Mutating a nanobody against a bacterial ASCH domain-containing protein

The target is a bacterial ASCH domain-containing protein: MKILSIKQPWAWLIVEGLKDVENRTWYTNFRGKFLVHAGKSFDDLGYYYLLHWGNTKEKKAISEMLPSKSDFYKGGIVGISEVVNCVTKSESIWFEGPFGFMLGESRPLDFIPLKGKLGFFESEELKIFTAKSCKILKDNSVKIAEDEMMEGGTGGSRE

The starting nanobody, numbered sequentially rather than by an antibody scheme: QVKLQESGGGLVQPGESLTLSCAVSVRLERFNYLGWYRQAPGKQREMVASILRSGRTKYLDSVKGRFTVSRDNTKNTVKLQMNSLKPEDTAIYYCNAQRIRGGVLSEYWGQGTQVTVSS

Predicted starting complex, target first:
């Protein structure tokens, strides 16, 4: 399974399901599941921005969910996600471009220390873990879709 | 229709324990955030405890070490274990669930359950 290194706090936002776009300066043809690796670097300006992001209900909710700076895992695997598309335009509040990797269902995983690399990479020592994590992510996505169908199909936009 | 129903409130003596339960009509994995809030007469509603999809928890400082929030994804329930209760913990306790999808917040509240700690 492919792995992508992402700075905190952005990796945390992805694995918690709050951030649905990963911005990059490069295009990718990759589609499918990947492990989210939290890099050793921390984006201090980004973290400060998120604490004071704005007063809409969405922005306040995200600010209130943020851990203290010292509580972020760094230098390892923190979750799993999926690239469903690579775009140059998006209405997501998370899109900055020039390329956005549109993300499917994301899930946090127990921390596994690992050295990061640039771009998408692989690790032989994670193959067994990867098979189990893919099953968990797929099963959760099915359960969420079933719940939304039982709500009558409008899904969360005004309720 | 997402529905939240609290139970387990009541009248207790100082130092006693209570367990609050919140039954949720859909799978808990759908939410980014599950939490307990409380409101005493004449005071603002305040967050008491919260739990994220990862299992990460946060607590109000005055309850830390005494209260424990947990979730049971198989029973779609969120629990608040309240130990060493004090008269200051007297309030209506509300279950809260939040989902952010596509940049849109959906927030759900229960009706609340009264907890009274005699003084």
């Amino acid at each position: 399974m492919k792995i992508l290194s992402i700075k905190q706090p952005w990796a945390w936002l992805i694995v918690e399901g709050l951030k649905d776009v990963e911005n990059r300066t490069w295009y990718t043809n990759f589609r499918g599941k990947f492990l989210v690796h939290a890099g050793k670097s921390f984006d201090d300006l980004g973290y400060y921005y998120l604490l004071h992001w704005g007063n809409t209900k969405e922005k306040k909710a995200i600010s209130e969910m943020l851990p203290s700076k010292s509580d972020f895992y760094k230098g390892g695997i923190v979750g799993i996600s999926e690239v469903v598309n690579c775009v140059t335009k998006s209405e997501s509040i998370w899109f900055e471009g020039p390329f956005g990797f549109m993300l499917g269902e994301s899930r946090p995983l127990d921390f596994i220390p690992l050295k990061g690399k640039l771009g998408f990479f692989e690790s032989e020592e994670l193959k067994i873990f990867t098979a189990k994590s893919c099953k968990i992510l797929k099963d959760n996505s099915v359960k969420i879709a079933e719940d939304e169908m039982m709500e009558g199909g409008t899904g969360g936009s005004r309720e | 229709q997402v529905k939240l129903q609290e139970s387990g409130g009541g009248l207790v003596q100082p130092g006693e324990s209570l367990t609050l339960s919140c039954a949720v009509s859909v799978r808990l994995e759908r939410f980014n955030y599950l939490g307990w809030y409380r409101q005493a007469p004449g005071k603002q509603r305040e967050m008491v405890a919260s739990i994220l999809r990862s299992g990460r928890t946060k607590y109000l400082d005055s309850v830390k070490g005494r209260f424990t929030v947990s979730r049971d994804n198989t029973k779609n329930t969120v629990k608040l274990q309240m130990n060493s209760l004090k008269p200051e913990d007297t309030a209506i306790y509300y279950c809260n669930a939040q989902r952010i999808r596509g940049g849109v917040l959906s927030e759900y509240w229960g009706q609340g359950t009264q907890v009274t700690v005699s003084s």

All structures and binding outcomes here are computed predictions, not measurements.

The first design makes I100L in CDR3, where the isoleucine rests against the target's L18 and I62. It is predicted to bind more weakly than the parent sequence, meaning the best design so far, and I100 stays. No reliable binding pose emerges. Leucine is similarly hydrophobic but branches differently, so shape probably matters here.

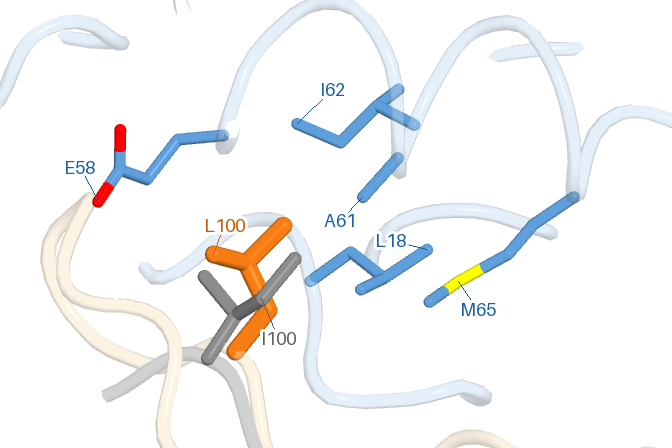
I100L with target L18, E58, A61, I62 and M65, showing the old side chain in gray, the new one in orange and target residues in blue. Each close-up shows one of several predicted models, with close polar atoms joined by dashes; some don't hold up in repeat predictions, and the text doesn't count them.

G102L adds a side chain to a CDR3 glycine that only grazes target D20. Predicted binding is essentially unchanged, and the parent sequence stands. The leucine also just brushes D20, apparently finding nothing to bury itself against. Elsewhere, nanobody R27 loses its salt bridges to target E146 and D147.

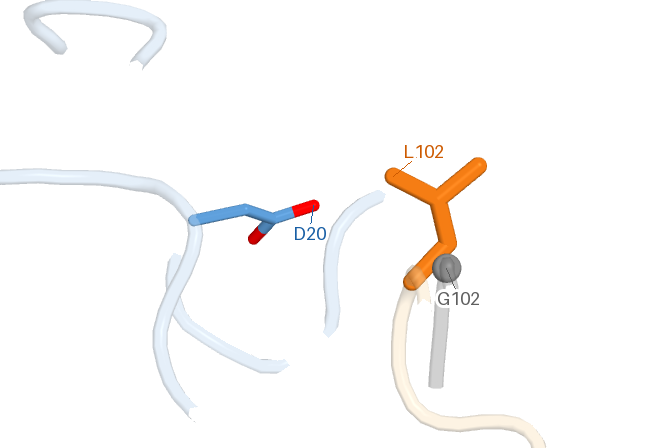
G102L with target D20.

Nanobody L105, in CDR3, lies against the target's helical K57, E58 and A61, with a backbone hydrogen bond to E58. The mutation L105D is disfavored by the calculation and dropped. The complex becomes uncertain, plausibly because aspartate removes nonpolar packing and puts a negative charge beside target E58.

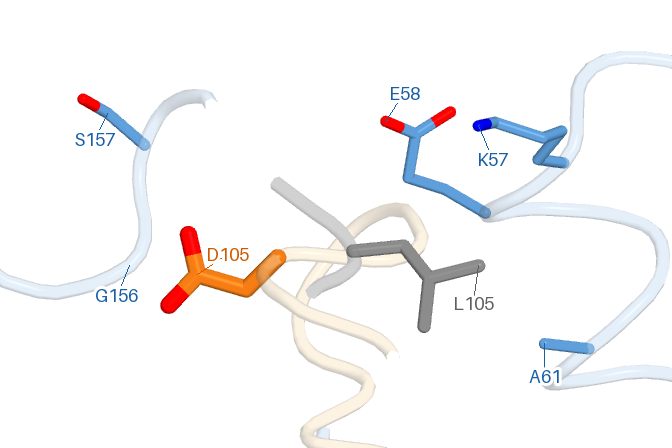
L105D, overlaid on the parent sequence's pose, with target K57, E58, A61, G156 and S157.

In CDR2, R53L replaces an arginine that hydrogen bonds to the backbone of target S106. This design is predicted to bind more tightly and becomes the parent sequence. The leucine sits against target P108, and the backbones of nanobody L53 and S54 both gain hydrogen bonds to target E16. A nonpolar side chain on the proline ring may seat the loop better, outweighing the lost links from nanobody R27 to target E146 and from nanobody R56 to the target's D71 backbone.

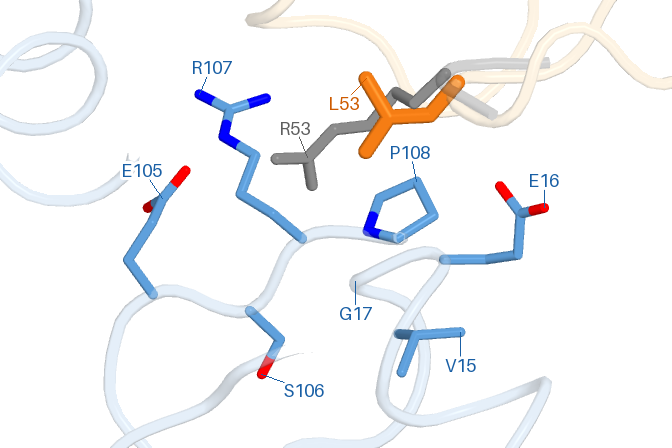
R53L with target V15, E16, G17 and E105 through P108.

Q98I changes a CDR3 glutamine at the fringe of target A61 and M65. The predicted effect is negative, so Q98 is kept. Isoleucine does pack against M65, but nanobody L53 loses its backbone hydrogen bond to target E16, suggesting that the new contact comes at the expense of the CDR2 fit.

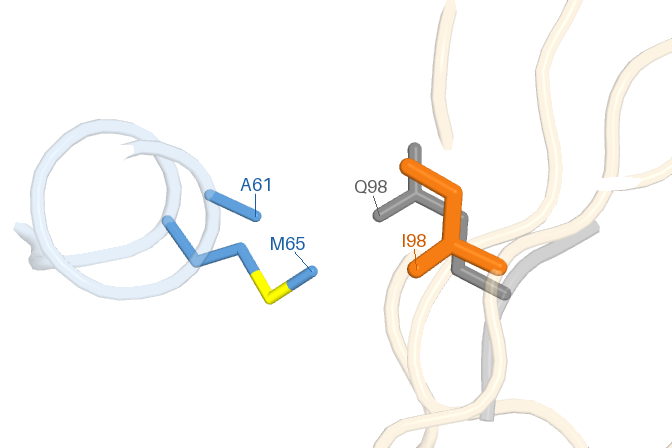
Q98I with target A61 and M65.

The next design pairs R30Q and N32D in CDR1. R30 forms a salt bridge with target E151, while N32 hydrogen bonds to the target's E16 backbone and touches its L18. The pair is strongly disfavored by the calculation and discarded. It yields no dependable pose. Both mutations shift the charge in the negative direction near acidic target residues, a plausible cause, though their effects cannot be separated.

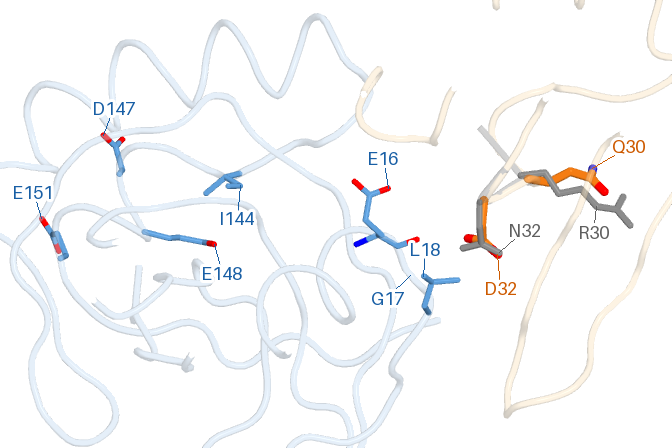
R30Q and N32D with target E16, G17, L18, I144, D147, E148 and E151.

R99L and G103Q come together in CDR3, where R99 forms a salt bridge with target E148 and G103 skims target E58 and I93. The design is predicted to bind much more weakly, and neither mutation is kept. The nanobody cannot be placed with confidence. The missing salt bridge, a poor fit for glutamine, or both could be responsible.

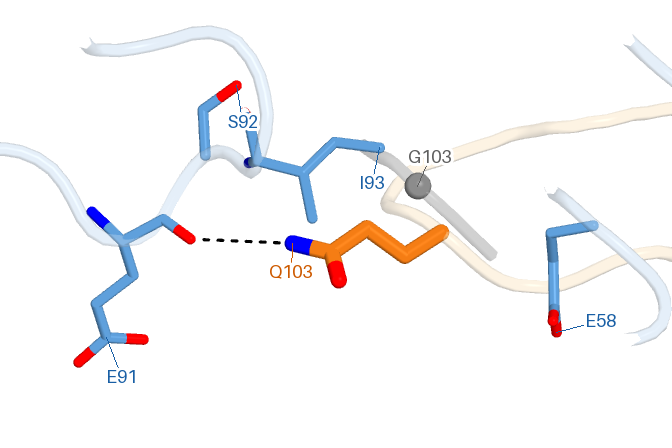
G103Q with target E58, E91, S92 and I93.

Another design combines R56Y in CDR2 with G103N. R56 lies against target P67 and D71 and forms a salt bridge with the latter, while G103 has only its glancing contacts. The predicted effect is large and positive, making this the parent sequence. Y56 keeps the packing and hydrogen bonds to target D71 and the S68 backbone. N103 packs against target S92 and I93 and hydrogen bonds to the backbone of E91 and I93. Both side chains seem suited to loops with exposed backbone groups, but neither can take the credit alone.

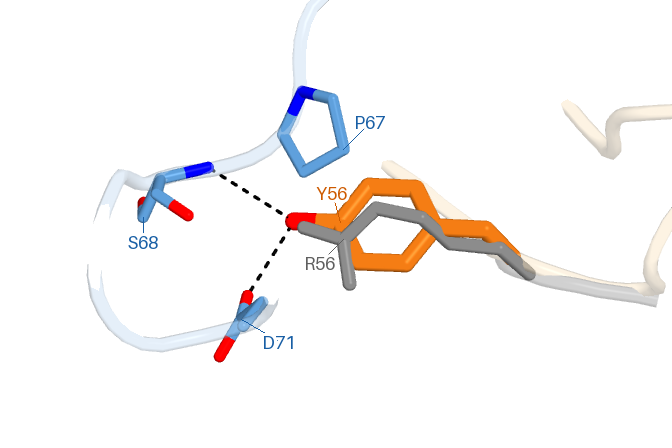
R56Y with target P67, S68 and D71.

L52G removes a CDR2 side chain nestled among target W12, E16 and M65. It is predicted to bind more weakly, so L52 stays. Glycine hardly reaches E16, and nanobody N103 loses its hydrogen bonds and its contact with target S92. The leucine probably fills a largely nonpolar space and steadies the wider interface.

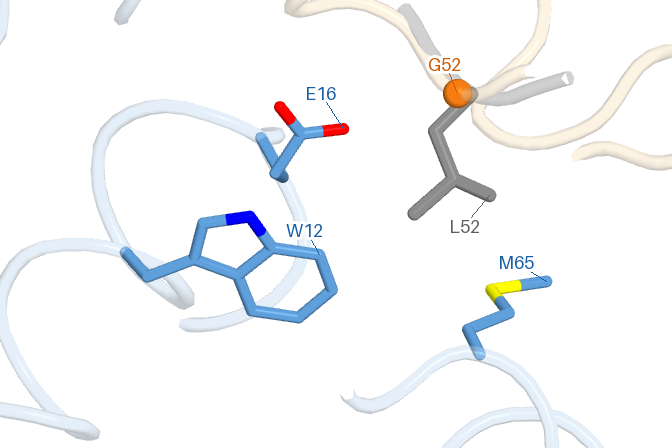
L52G with target W12, E16 and M65.

V104I enlarges a CDR3 residue in marginal contact with target E58. The calculation is indifferent, and V104 remains. Isoleucine makes the same faint contact, so its extra carbon likely has little to do. Nanobody N32 loses a hydrogen bond to the target's G17 backbone, and N103 lets go of target E91 and S92, without evident cost.

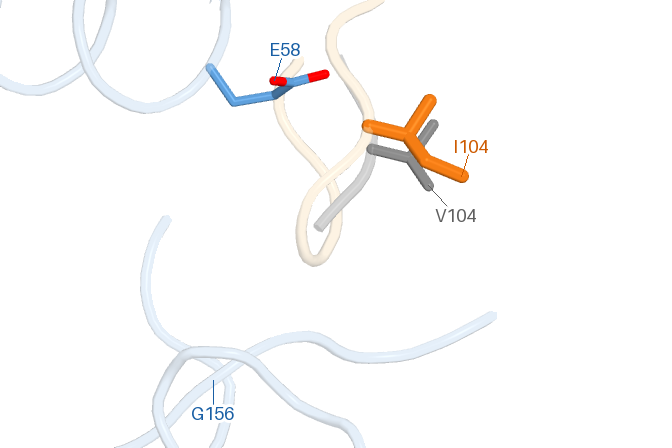
V104I with target E58 and G156.

Y56N replaces the tyrosine that packs against target P67 and D71 and hydrogen bonds to S68 and D71. It is disfavored by the calculation and left out. Asparagine makes none of those contacts and merely brushes target W12. Although it can hydrogen bond, it presumably lacks the ring's reach and packing surface.

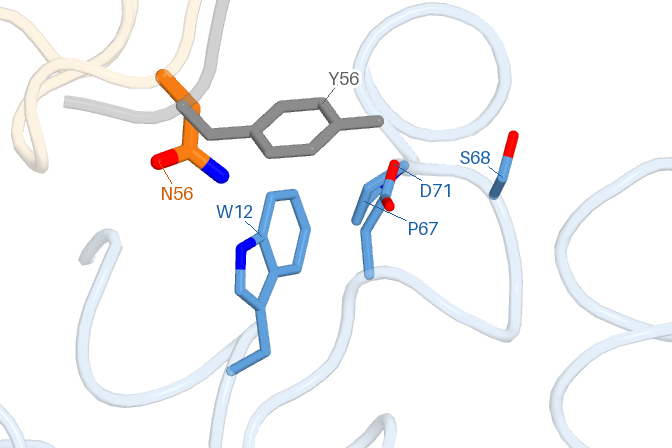
Y56N with target W12, P67, S68 and D71.

In CDR1, E29L alters a glutamate that scarcely meets target I144. The predicted effect is neutral, and the parent sequence is unchanged. L29 hydrogen bonds through its backbone to target R107, while nanobody N103 loses its packing against target S92. Neither side chain at position 29 appears to contribute much.

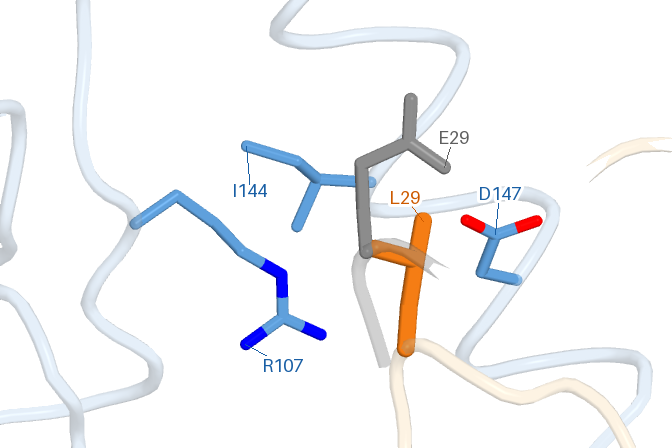
E29L with target R107, I144 and D147.

Y56G takes away the side chain that engages target P67, S68 and D71. The design is predicted to bind more weakly, and Y56 is retained. Glycine makes no lasting contact with the target. Together with the asparagine result, this suggests that the position needs a large side chain to reach that stretch.

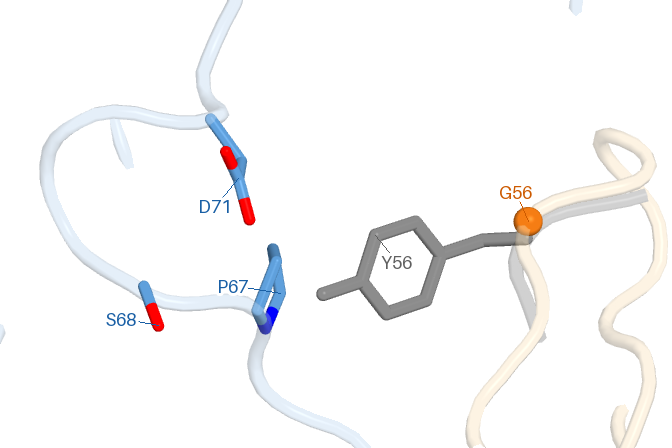
Y56G with target P67, S68 and D71.

Nanobody S54, in CDR2, hydrogen bonds to target E16 through both backbone and hydroxyl, and touches target P108. The mutation S54L has a strongly negative predicted effect and is dropped. No trustworthy pose is found. Leucine cannot replace the hydroxyl's bond to the carboxylate, and it may also be too bulky.

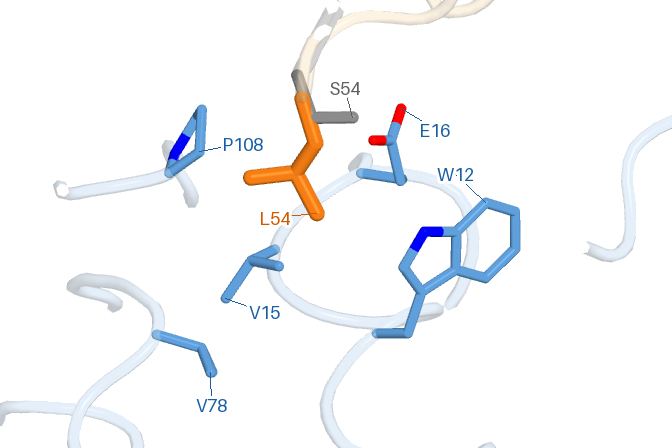
S54L with target W12, V15, E16, V78 and P108.

V26T and N32T are made together in CDR1. V26 leans on target E151, while N32 touches target L18 and hydrogen bonds to the backbone of E16 and G17. The calculation heavily disfavors the pair, and neither is carried forward. The nanobody shifts on the target, T26 has no stable contact, and T32 keeps only the L18 packing. Nanobody N103 also loses its hydrogen bonds and its contact with target S92. Threonine may be too short to reproduce the asparagine's bonds, but V26T could share the blame.

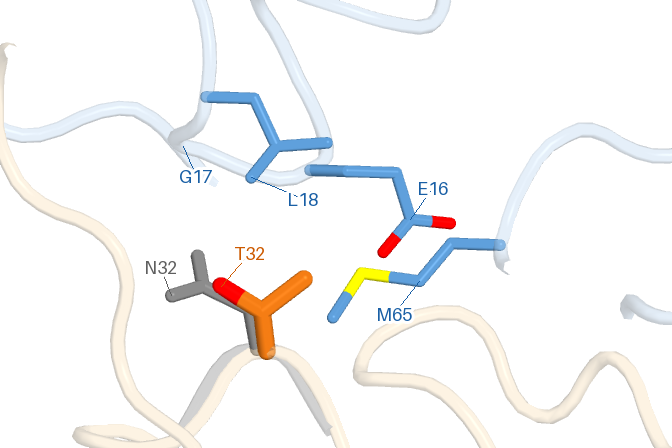
N32T with target E16, G17, L18 and M65.

L53H changes the leucine that rests on target P108 and bonds through its backbone to target E16. It is predicted to bind more weakly, so L53 stays. Histidine keeps both interactions, so the local contacts do not explain the result. Nanobody N32 and N103 lose contacts with target G17 and S92 respectively, but those losses were tolerated with V104I. The proline may simply suit a less polar partner.

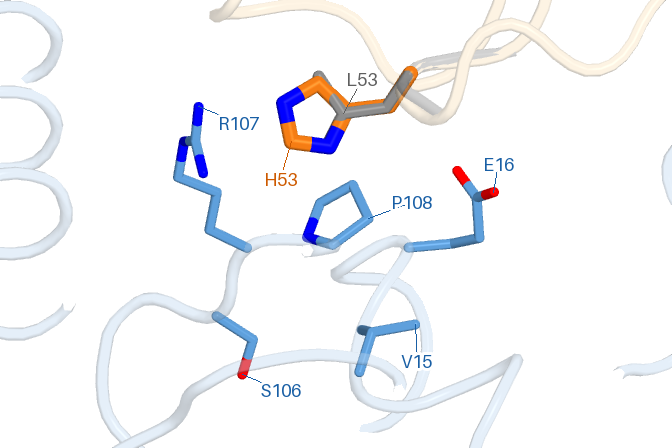
L53H with target V15, E16, S106, R107 and P108.

Y33W enlarges a CDR1 aromatic residue that packs against target M65. The design is favored by the calculation and becomes the parent sequence. Tryptophan spans target L18, A61, I62 and M65, and nanobody S50 and K58 now close in on M65 too. Fuller coverage of this hydrophobic patch probably outweighs the lost contacts from nanobody N32 to target G17 and from N103 to target E91 and S92.

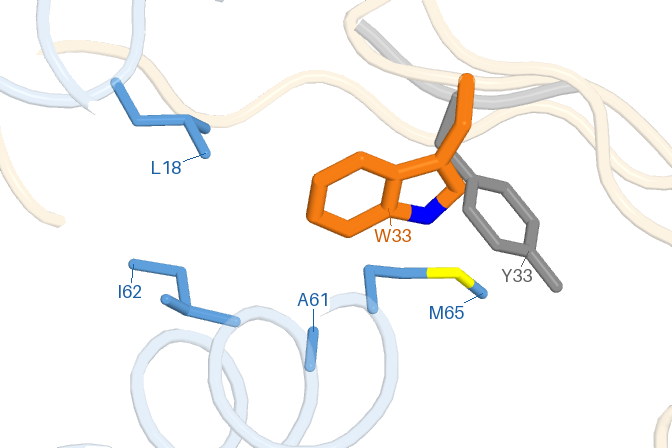
Y33W with target L18, A61, I62 and M65.

The best design overall carries Y33W, R53L, R56Y and G103N, has a confidently modelled interface, and is predicted to bind much more tightly than the starting nanobody: QVKLQESGGGLVQPGESLTLSCAVSVRLERFNWLGWYRQAPGKQREMVASILLSGYTKYLDSVKGRFTVSRDNTKNTVKLQMNSLKPEDTAIYYCNAQRIRGNVLSEYWGQGTQVTVSS

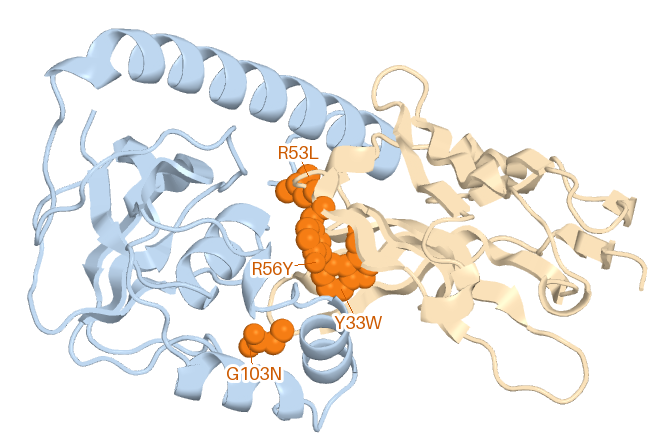
The final complex, with the target in pale blue, the nanobody in pale orange and the side chains that differ from the start as orange spheres.

Against this target, the predictions favor well-fitted nonpolar side chains over its W12, L18, A61, I62 and M65. On the nanobody, that means tryptophan at 33, leucine at 52 and isoleucine at 100, with leucine at 105 against target K57 and E58. In CDR2 they favor leucine at 53 on target P108, a small hydrogen bond donor at 54 for target E16, and tyrosine at 56 for target P67 and D71. The best design also has asparagines at 32 and 103, and arginines at 30 and 99 facing target E151 and E148, although these positions were only changed in double mutants.

The predictions argue against shrinking nanobody positions 52 or 56, putting leucine at 54 or 100, isoleucine at 98 or histidine at 53, and adding negative charge near the target's glutamates. Extra hydrophobic bulk at 29, 102 or 104, where side chains hardly meet the target, brings no predicted gain.